# Shaping a nanobody against the ribonuclease VapC

One leucine on the bacterial ribonuclease VapC offers a binder two kinds of contact at once: a greasy side chain to lean on and a backbone to hydrogen-bond with. Our starting design, a 113-residue nanobody, uses both.

VapC target: MFDTDVLIWALRGNQRSAKTIDGAESLEVSIINYMELLQGGRNKNERHMIRAFLGDLGFNILPLSENIGHRAGIYMEQYSLKAELGIADALIAATAVERGLLLCTGNAKHYRNIEGVSLQVFRP

Starting nanobody: QVQLQESGGGLVQPGGSLRLSCAASGTNIMIKLMGWYRQAPGKERELVASIGVLGDTKYAESVEGRFTISRDNVKNTLYLQMNSLKPEDTAMYYCRDIISDSWGQGTQVTVSS

Predicted starting complex, target first:
């Protein structure tokens, strides 16, 4: 599962992110990652190109579930102060854990101590 | 089936200019991370220029300021404008869809006096 920062690097032409995506067995993002990418789009054309990029590569956009919402709530109770865990990061981490997926991220600091999260650290 | 076809190479004198084209079929280059690579005799392929989905460009230090990557949505074609050409720019030039690892067959650029 790919975090938002990795996908931004790929959209902007980063070679290491391109290799990481090409080497992945499966291409997943959470709905939260998808919404963050769209929010970063400055106009309708950029948002269209972001959607088309994900669609062309065959990315699977993983929805939220009751279990993901519950787990993210527990993560916020446990980690929001010490790890500075935001709501988006809690939902992303919970999605990865509930789906049994490795989380590829360049922002490992917020996830490193979260119970059940398996990380692939990305460096651009 | 994706096909990338380079053209526009040739023989040019130092200081001259060339415009390479990469016509694409079976894919939409506007939603791809695209690049130009080159391979000089006895050397490995190297990235010359790339263009991201959102239009961000990147250049090798050896060509920055002299080469310009661009694309045409209507023609589905990637371009490399090469100005102030030098003998060290002599190479086979390749167009690539970087994520899918799809390559063109290449076009030769020769810069000699």
């Amino acid at each position: 599962m790919f975090d938002t920062d990795v996908l931004i690097w790929a959209l902007r032409g980063n070679q290491r992110s391109a290799k990481t995506i090409d080497g992945a067995e499966s291409l997943e993002v959470s709905i939260i990652n998808y919404m963050e990418l769209l929010q970063g789009g400055r106009n309708k054309n950029e948002r269209h190109m972001i959607r088309a990029f994900l669609g062309d590569l065959g990315f699977n956009i993983l929805p939220l579930s009751e279990n993901i919402g519950h787990r993210a709530g527990i993560y916020m109770e446990q980690y929001s102060l010490k790890a500075e865990l935001g709501i988006a990061d809690a939902l992303i981490a919970a999605t990865a854990v509930e789906r049994g997926l490795l989380l590829c991220t360049g922002n490992a600091k917020h996830y490193r101590n979260i119970e059940g999260v398996s990380l692939q650290v990305f460096r651009p | 089936q994706v096909q990338l076809q380079e053209s526009g190479g040739g023989l040019v004198q130092p200081g001259g200019s060339l415009r390479l084209s990469c016509a694409a079929s079976g894919t939409n280059i506007m939603i791809k991370l695209m690049g130009w690579y080159r391979q000089a005799p006895g050397k490995e392929r190297e990235l010359v220029a790339s263009i991201g989905v959102l239009g961000d460009t990147k250049y090798a230090e050896s060509v920055e300021g002299r080469f310009t990557i661009s694309r045409d949505n209507v023609k589905n074609t990637l371009y490399l404008q090469m100005n102030s050409l030098k003998p060290e720019d002599t190479a086979m030039y390749y167009c690539r869809d970087i994520i899918s690892d799809s390559w063109g067959q290449g076009t030769q650029v020769t810069v000699s006096s």

That leucine is Leu11, part of a mostly helical site, and the nanobody's second binding loop, CDR2, meets it backbone to backbone. CDR1 reaches the target's Gly13, Ala52 and Asp56, while CDR3 touches Gln15, Ala18 and Phe53. Residues are numbered sequentially along each chain, without an antibody numbering scheme.

All structures and outcomes here are computed, not measured. Each step mutates the baseline, meaning the best nanobody so far, and is compared with it.

## Step 1: p.Ile98Met

The binder's Ile98, in CDR3, rests against the target's Gln15. With methionine there, the predicted grip on VapC is far tighter, and p.Ile98Met enters the baseline.

Met98 keeps Gln15 and also reaches Ala18, probably because its unbranched chain extends farther along the helix. Elsewhere, the binder's Ile31 picks up the target's Met49, its Leu33 picks up Ala18, and its Ser50 hydrogen-bonds to the backbone of Gly13.

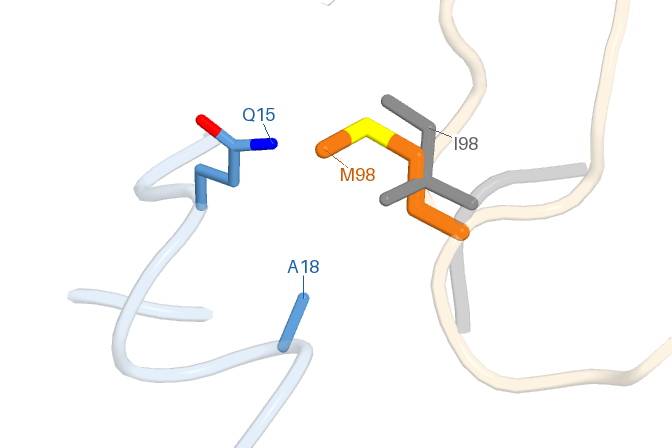
The p.Ile98Met mutation beside the target's Gln15 and Ala18, with the old side chain gray, the new one orange and target residues blue. The close-ups each come from a single predicted structure, whose polar contacts are dashed; only those that persist from model to model count as bonds in the text.

## Step 2: p.Leu33Ser

Leu33, in CDR1, covers the target's Gly13 and Ala18. Changing it to serine probably impairs binding severely, so leucine stays.

The variant has no reliably predicted pose. Glycine and alanine offer little bulk of their own, and a short, polar serine may leave a gap that leucine fills.

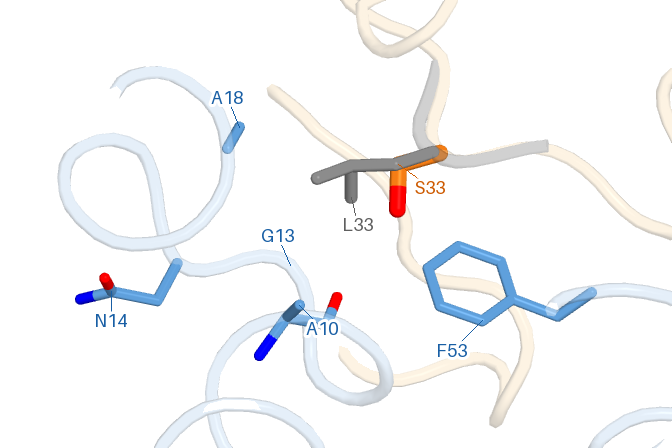
The p.Leu33Ser variant laid onto the earlier pose, near the target's Gly13, Asn14 and Ala18.

## Step 3: p.Gly52Leu

Gly52, in CDR2, only grazes the target's Leu11, Arg12 and Gly13. Swapped into the baseline, p.Gly52Leu is predicted to weaken binding sharply, and it is dropped.

No convincing complex emerges. With the two backbones running so close here, leucine is plausibly too large to fit.

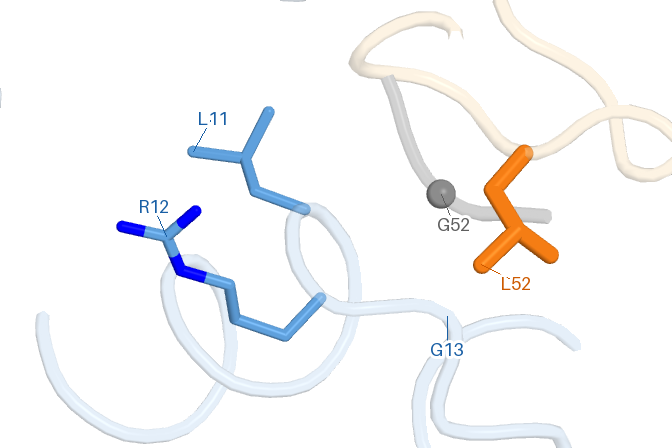
The p.Gly52Leu mutation with the target's Leu11, Arg12 and Gly13.

## Step 4: p.Val53Tyr

The binder's Val53 forms a backbone hydrogen bond with Leu11 and nestles among the target's Leu11, Met49 and Phe53. As for p.Val53Tyr, the nanobody ends up with much worse modelled binding, so valine remains.

Tyrosine keeps those contacts and adds hydrogen bonds to the backbone of Met49 and Phe53, but the pose shifts. Despite some gains around Gln15, the binder's Ile31 loses the target's Met49 and Ala52, and its Lys32 loses a salt bridge to the target's Asp56. The ring seems to make room at CDR1's expense.

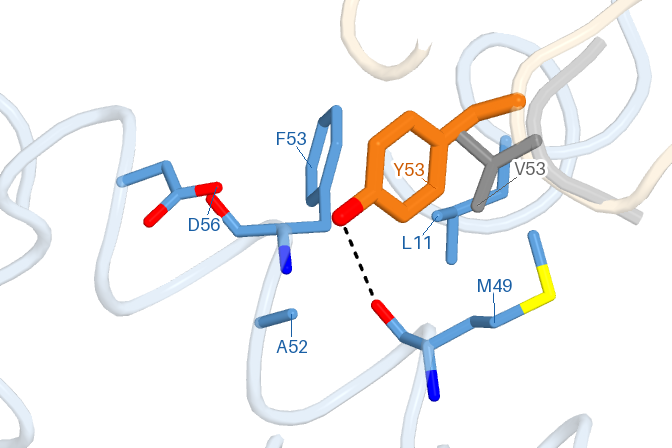
The p.Val53Tyr mutation among the target's Leu11, Met49 and Phe53.

## Step 5: p.Met30Arg/p.Met98Ile

The binder's Met30 just brushes the target's Met49, while its Met98 lies on Gln15 and Ala18. Applied together, these mutations are predicted to be highly detrimental, and neither is kept.

The pose becomes uncertain. Restoring isoleucine undoes step 1, and arginine puts a charge near a nonpolar side chain, but their shares of the loss cannot be separated.

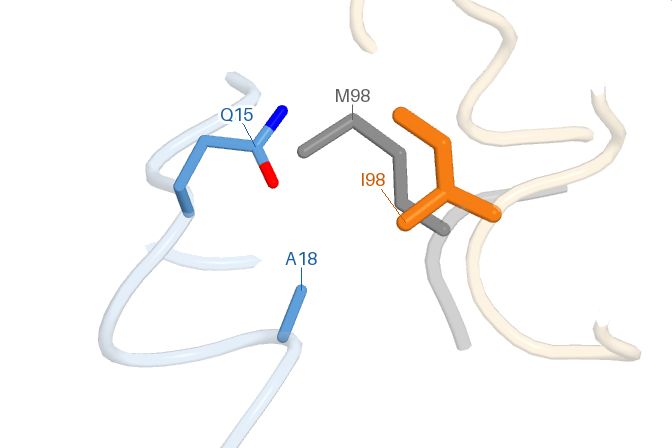
The p.Met98Ile half of the pair, with the target's Gln15 and Ala18.

## Step 6: p.Arg96Tyr

Arg96, at the base of CDR3, forms a salt bridge with the target's Asp22. The tyrosine variant's grip is expected to be far looser, so the baseline keeps arginine.

No dependable pose is found. Tyrosine cannot replace the charge pairing, and its rigid ring may also sit badly where a flexible chain was.

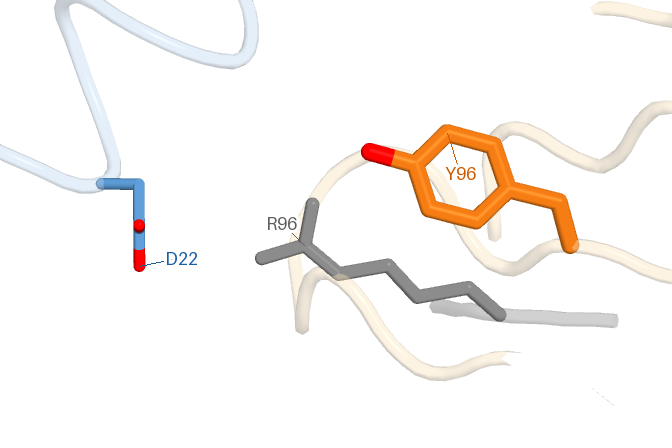
The p.Arg96Tyr mutation near the target's Asp22.

## Step 7: p.Asp56Tyr

The binder's Asp56, in CDR2, lies against the target's Arg12. Tyrosine here probably does serious harm to binding, and it is discarded.

Again the nanobody has no trustworthy placement. A small acid suits a neighborhood containing the target's Arg12 and Arg42, so lost charge and added bulk are both plausible causes.

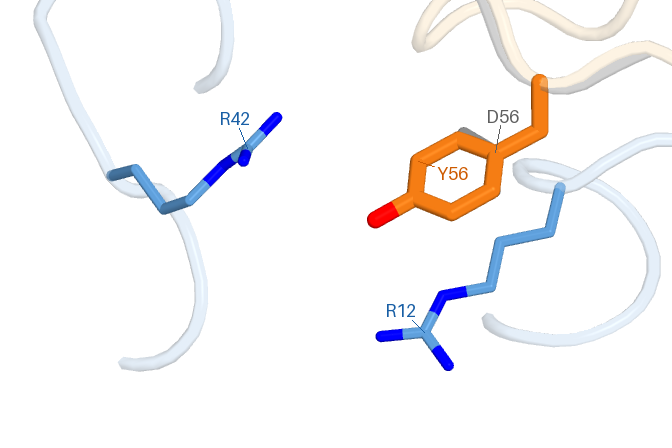
The p.Asp56Tyr mutation with the target's Arg12 and Arg42.

## Step 8: p.Gly52Ile

The binder's Gly52 still sits lightly against the target's Leu11, Arg12 and Gly13. Placed in the baseline, isoleucine greatly reduces predicted binding and is not retained.

As with leucine, no clear pose results. Branching right next to the backbone probably makes isoleucine hard to accommodate in such close quarters.

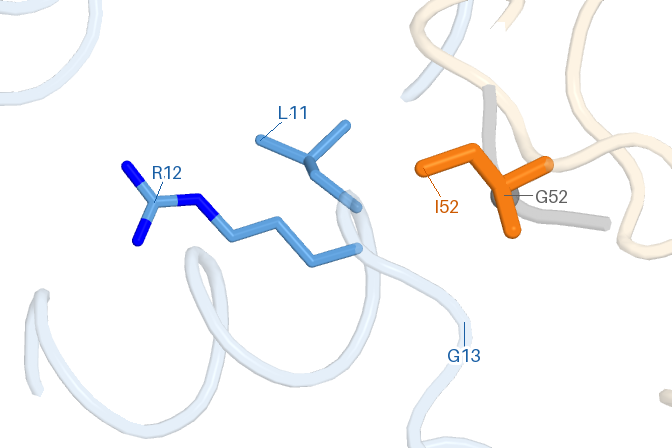
The p.Gly52Ile mutation with the target's Leu11, Arg12 and Gly13.

## Step 9: p.Gly52Ala

The same glycine, skimming the target's Leu11, Arg12 and Gly13, now gains a single methyl group. With p.Gly52Ala, the nanobody ends up binding better in the prediction, and this becomes the baseline.

The binder's Ala52 presses on Arg12, suggesting a space big enough for a methyl but too small for leucine or isoleucine. The pose also shifts. In CDR1, Asn28 gains a hydrogen bond to the target's Asp56, Met30 settles on Met49, and Ile31 trades Met49 for Phe53. The binder's Lys32 loses its salt bridge to the target's Asp56, and its Leu33 leaves Ala18.

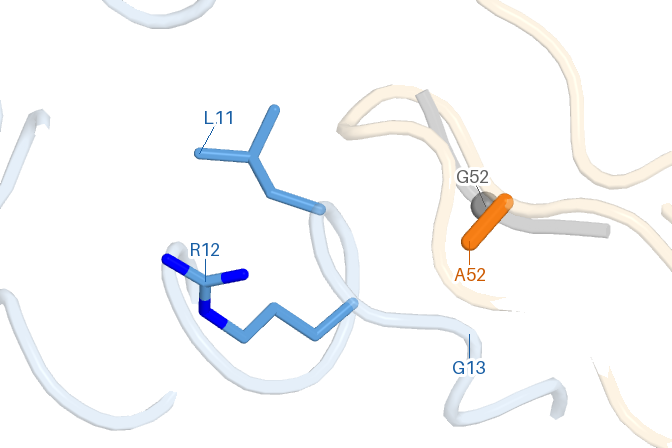
The p.Gly52Ala mutation with the target's Leu11, Arg12 and Gly13.

## Step 10: p.Lys32His

The binder's Lys32 now makes only glancing contact with the target's Asp22. Applied to this nanobody, p.Lys32His is predicted to be detrimental, so lysine stays.

His32 finds no stable partner on VapC. Shorter and mostly uncharged, it may forfeit lysine's attraction to nearby acids, which needs no tight contact.

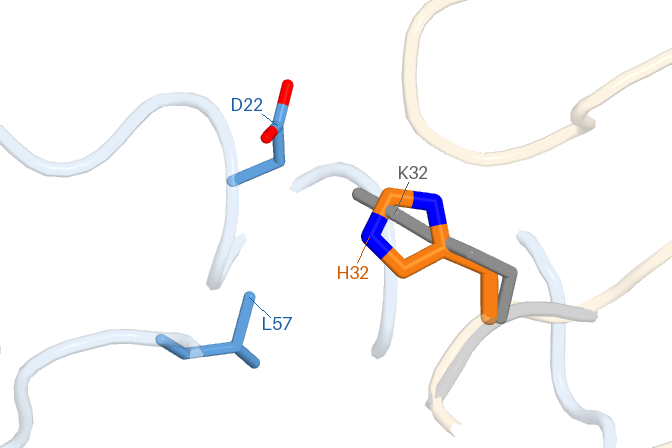
The p.Lys32His mutation near the target's Asp22 and Leu57.

## Step 11: p.Met98Glu

The binder's Met98 leans on the target's Gln15 and hydrogen-bonds to it through its own backbone. The glutamate variant's computed grip is much looser, and methionine is retained.

Glu98 makes a hydrogen bond to Gln15 but loses the packing. Taken with isoleucine's showing, this suggests the position needs both reach and nonpolar surface.

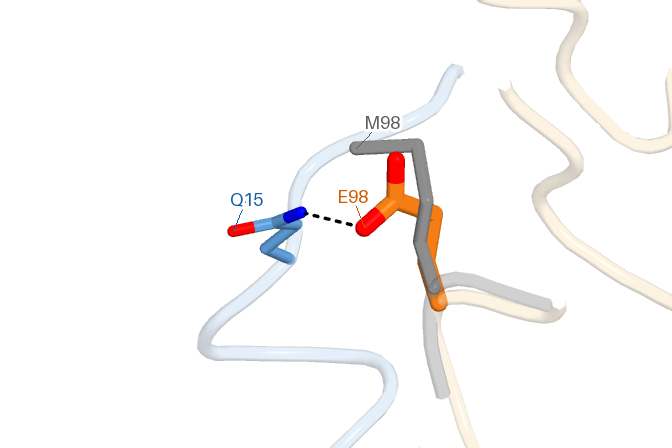
The p.Met98Glu mutation beside the target's Gln15.

## Step 12: p.Leu54Ile

Leu54, in CDR2, shares a backbone hydrogen bond with the target's Leu11 and touches Leu11, Arg12 and Glu46. Isoleucine probably impairs binding, so the baseline is unchanged.

Ile54 keeps all of this and adds the target's Met49 and Ile50, while the binder's Lys32 gains a salt bridge to Asp22. However, the binder's Asp56 loses both its packing and its salt bridge with Arg12, which may outweigh those gains.

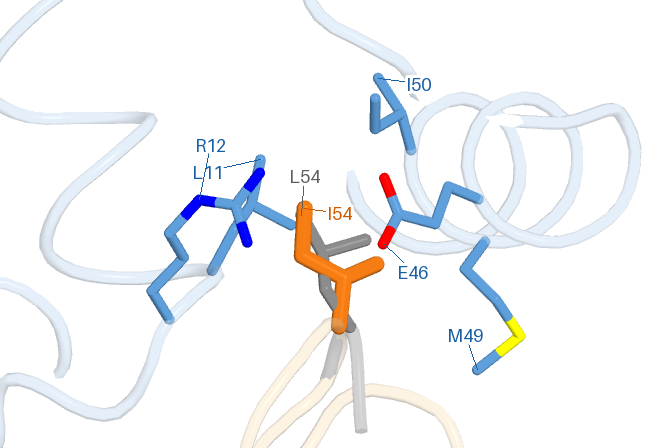
The p.Leu54Ile mutation among the target's Leu11, Arg12, Glu46, Met49 and Ile50.

## Step 13: p.Asn28Leu

Asn28, in CDR1, hydrogen-bonds to the target's Asp56. Swapped in for it, leucine lowers predicted binding and is set aside.

Leu28 hardly reaches that aspartate. It is similar in size to asparagine but has no side-chain hydrogen-bond donor, which likely explains the loss.

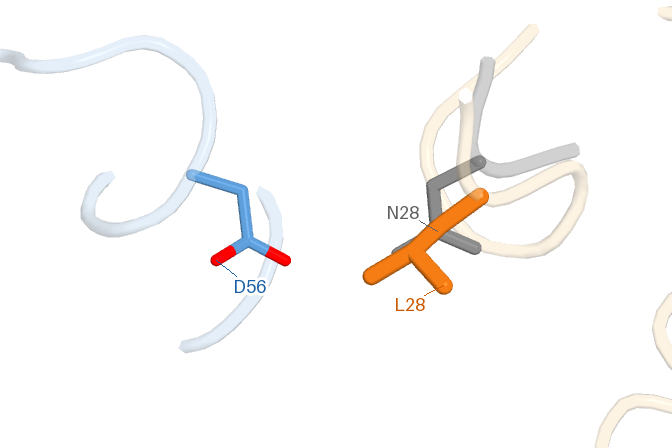
The p.Asn28Leu mutation near the target's Asp56.

## Step 14: p.Leu33Trp

The binder's Leu33 now lies over the target's Gly13 and Gln15. As for p.Leu33Trp, modelled binding ends up far worse, and leucine stays.

Trp33 spreads onto the target's Asn14 and Ala18 too, and the binder's Lys32 regains its salt bridge. Yet the three CDR1 contacts gained in step 9 all disappear. The large ring probably displaces its own loop, so with serine also faring badly, a medium nonpolar side chain looks best.

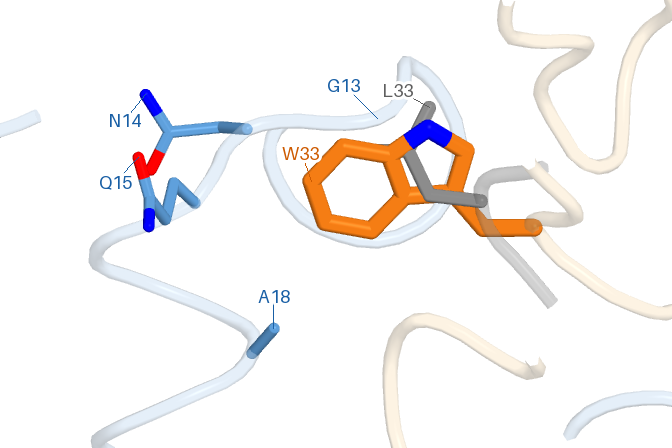
The p.Leu33Trp mutation over the target's Gly13, Asn14, Gln15 and Ala18.

## Step 15: p.Ile31Tyr/p.Ile99Thr

The binder's Ile31 contacts the target's Ala52, Phe53, Asp56 and Leu57, and its Ile99 contacts Ala18 and Asp22. Applied together, the mutations are predicted to be beneficial, and both join the baseline.

Tyr31 exchanges Leu57 for Met49 and adds a hydrogen bond to the target's Asp56, while Thr99 keeps isoleucine's partners. The binder also gains salt bridges from Lys32 to Asp22 and from its own Asp56 to Arg42, and its Leu54 reaches Ile50. Its Asn28 loses the hydrogen bond, and its Val53 leaves Met49.

Tyrosine's ring and hydroxyl plausibly suit this partly greasy, partly acidic patch, and threonine's polarity may suit Asp22. Neither mutation is tested alone, so the credit belongs to the pair.

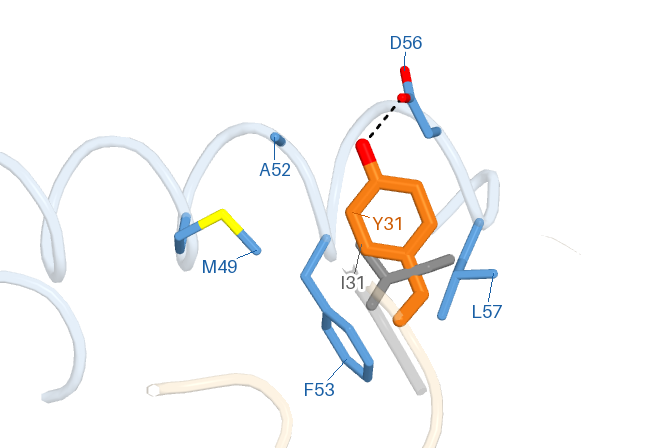
The p.Ile31Tyr half of the pair, with the target's Met49, Ala52, Phe53, Asp56 and Leu57.

## Step 16: p.Tyr31Lys

The binder's Tyr31 spans the target's Met49, Ala52, Phe53 and Asp56, hydrogen-bonding to the aspartate. The lysine variant's predicted grip is looser, so tyrosine remains.

Lys31 forms a salt bridge with the target's Asp56 and keeps the other partners except Met49, which the binder's Met30 also loses. The new charge pair apparently cannot make up for reduced nonpolar coverage.

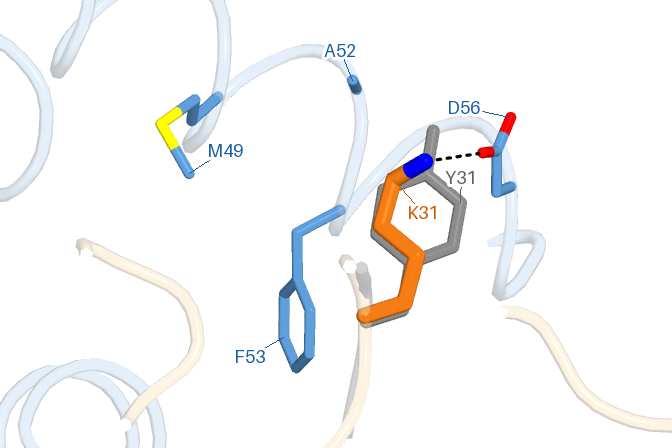
The p.Tyr31Lys mutation with the target's Met49, Ala52, Phe53 and Asp56.

## Step 17: p.Val53Asp

The binder's Val53 sits against the target's Leu11 and Phe53, with its backbone hydrogen bond to Leu11 intact. Aspartate probably weakens binding drastically and is not adopted.

Asp53 still touches Leu11, but the hydrogen bond and the Phe53 contact are gone. The binder's Tyr31 also loses Met49, and its Asp56 no longer packs against Arg12. Burying a charge here is likely costly, and together with tyrosine's result this points to a compact, nonpolar side chain.

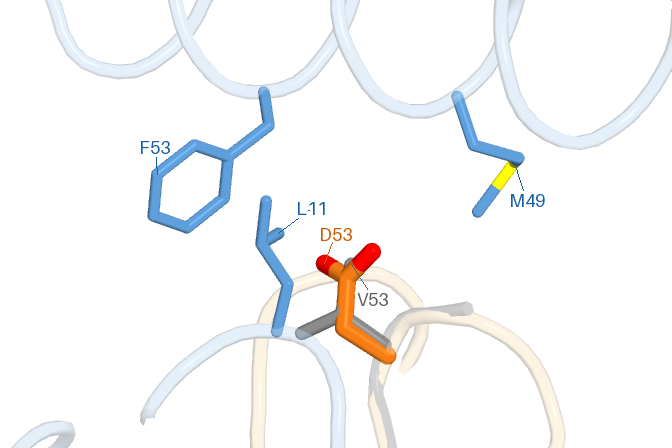
The p.Val53Asp mutation among the target's Leu11, Met49 and Phe53.

## What VapC wants from a binder

The best design comes from step 15 and carries p.Ile31Tyr/p.Gly52Ala/p.Ile98Met/p.Ile99Thr. It has a confidently modelled interface and is predicted to bind far better than the starting nanobody.

Final nanobody: QVQLQESGGGLVQPGGSLRLSCAASGTNIMYKLMGWYRQAPGKERELVASIAVLGDTKYAESVEGRFTISRDNVKNTLYLQMNSLKPEDTAMYYCRDMTSDSWGQGTQVTVSS

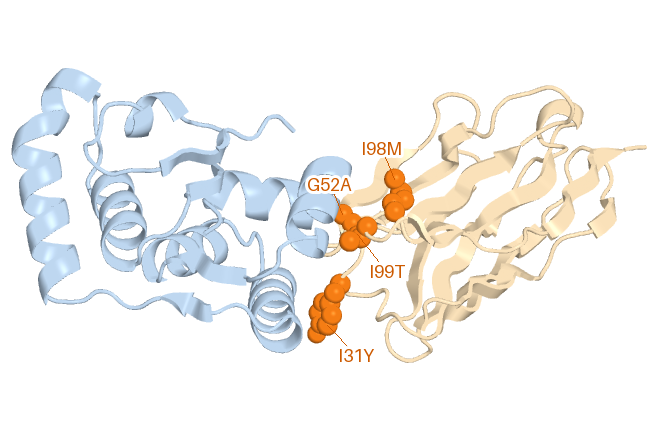
The final complex, with VapC pale blue, the nanobody pale orange and the side chains that differ from the start as orange spheres.

In CDR2, the predictions favor a close fit around the target's Leu11 and Arg12: alanine at binder position 52, valine at 53 and leucine at 54, with the latter two keeping their backbone hydrogen bonds. The binder's Asp56 supplies an acid for Arg12 and Arg42.

In CDR1 and CDR3, they favor a medium nonpolar residue at 33 over the target's Gly13 and a long, flexible one at 98 against Gln15. Tyrosine at 31, introduced along with threonine at 99, covers the target's helix from Met49 to Asp56. Lysine at 32 pairs with Asp22, and arginine is preferred to tyrosine at 96, although it ends up near the target's like-charged Lys19.

The predictions argue against large side chains at binder positions 33, 52 and 53, serine at 33, acids at 53 and 98, and giving up polar or charged groups at 28, 32, 56 and 96. Above all, they disfavor mutations that gain contacts for one residue while pulling its neighbors off the target.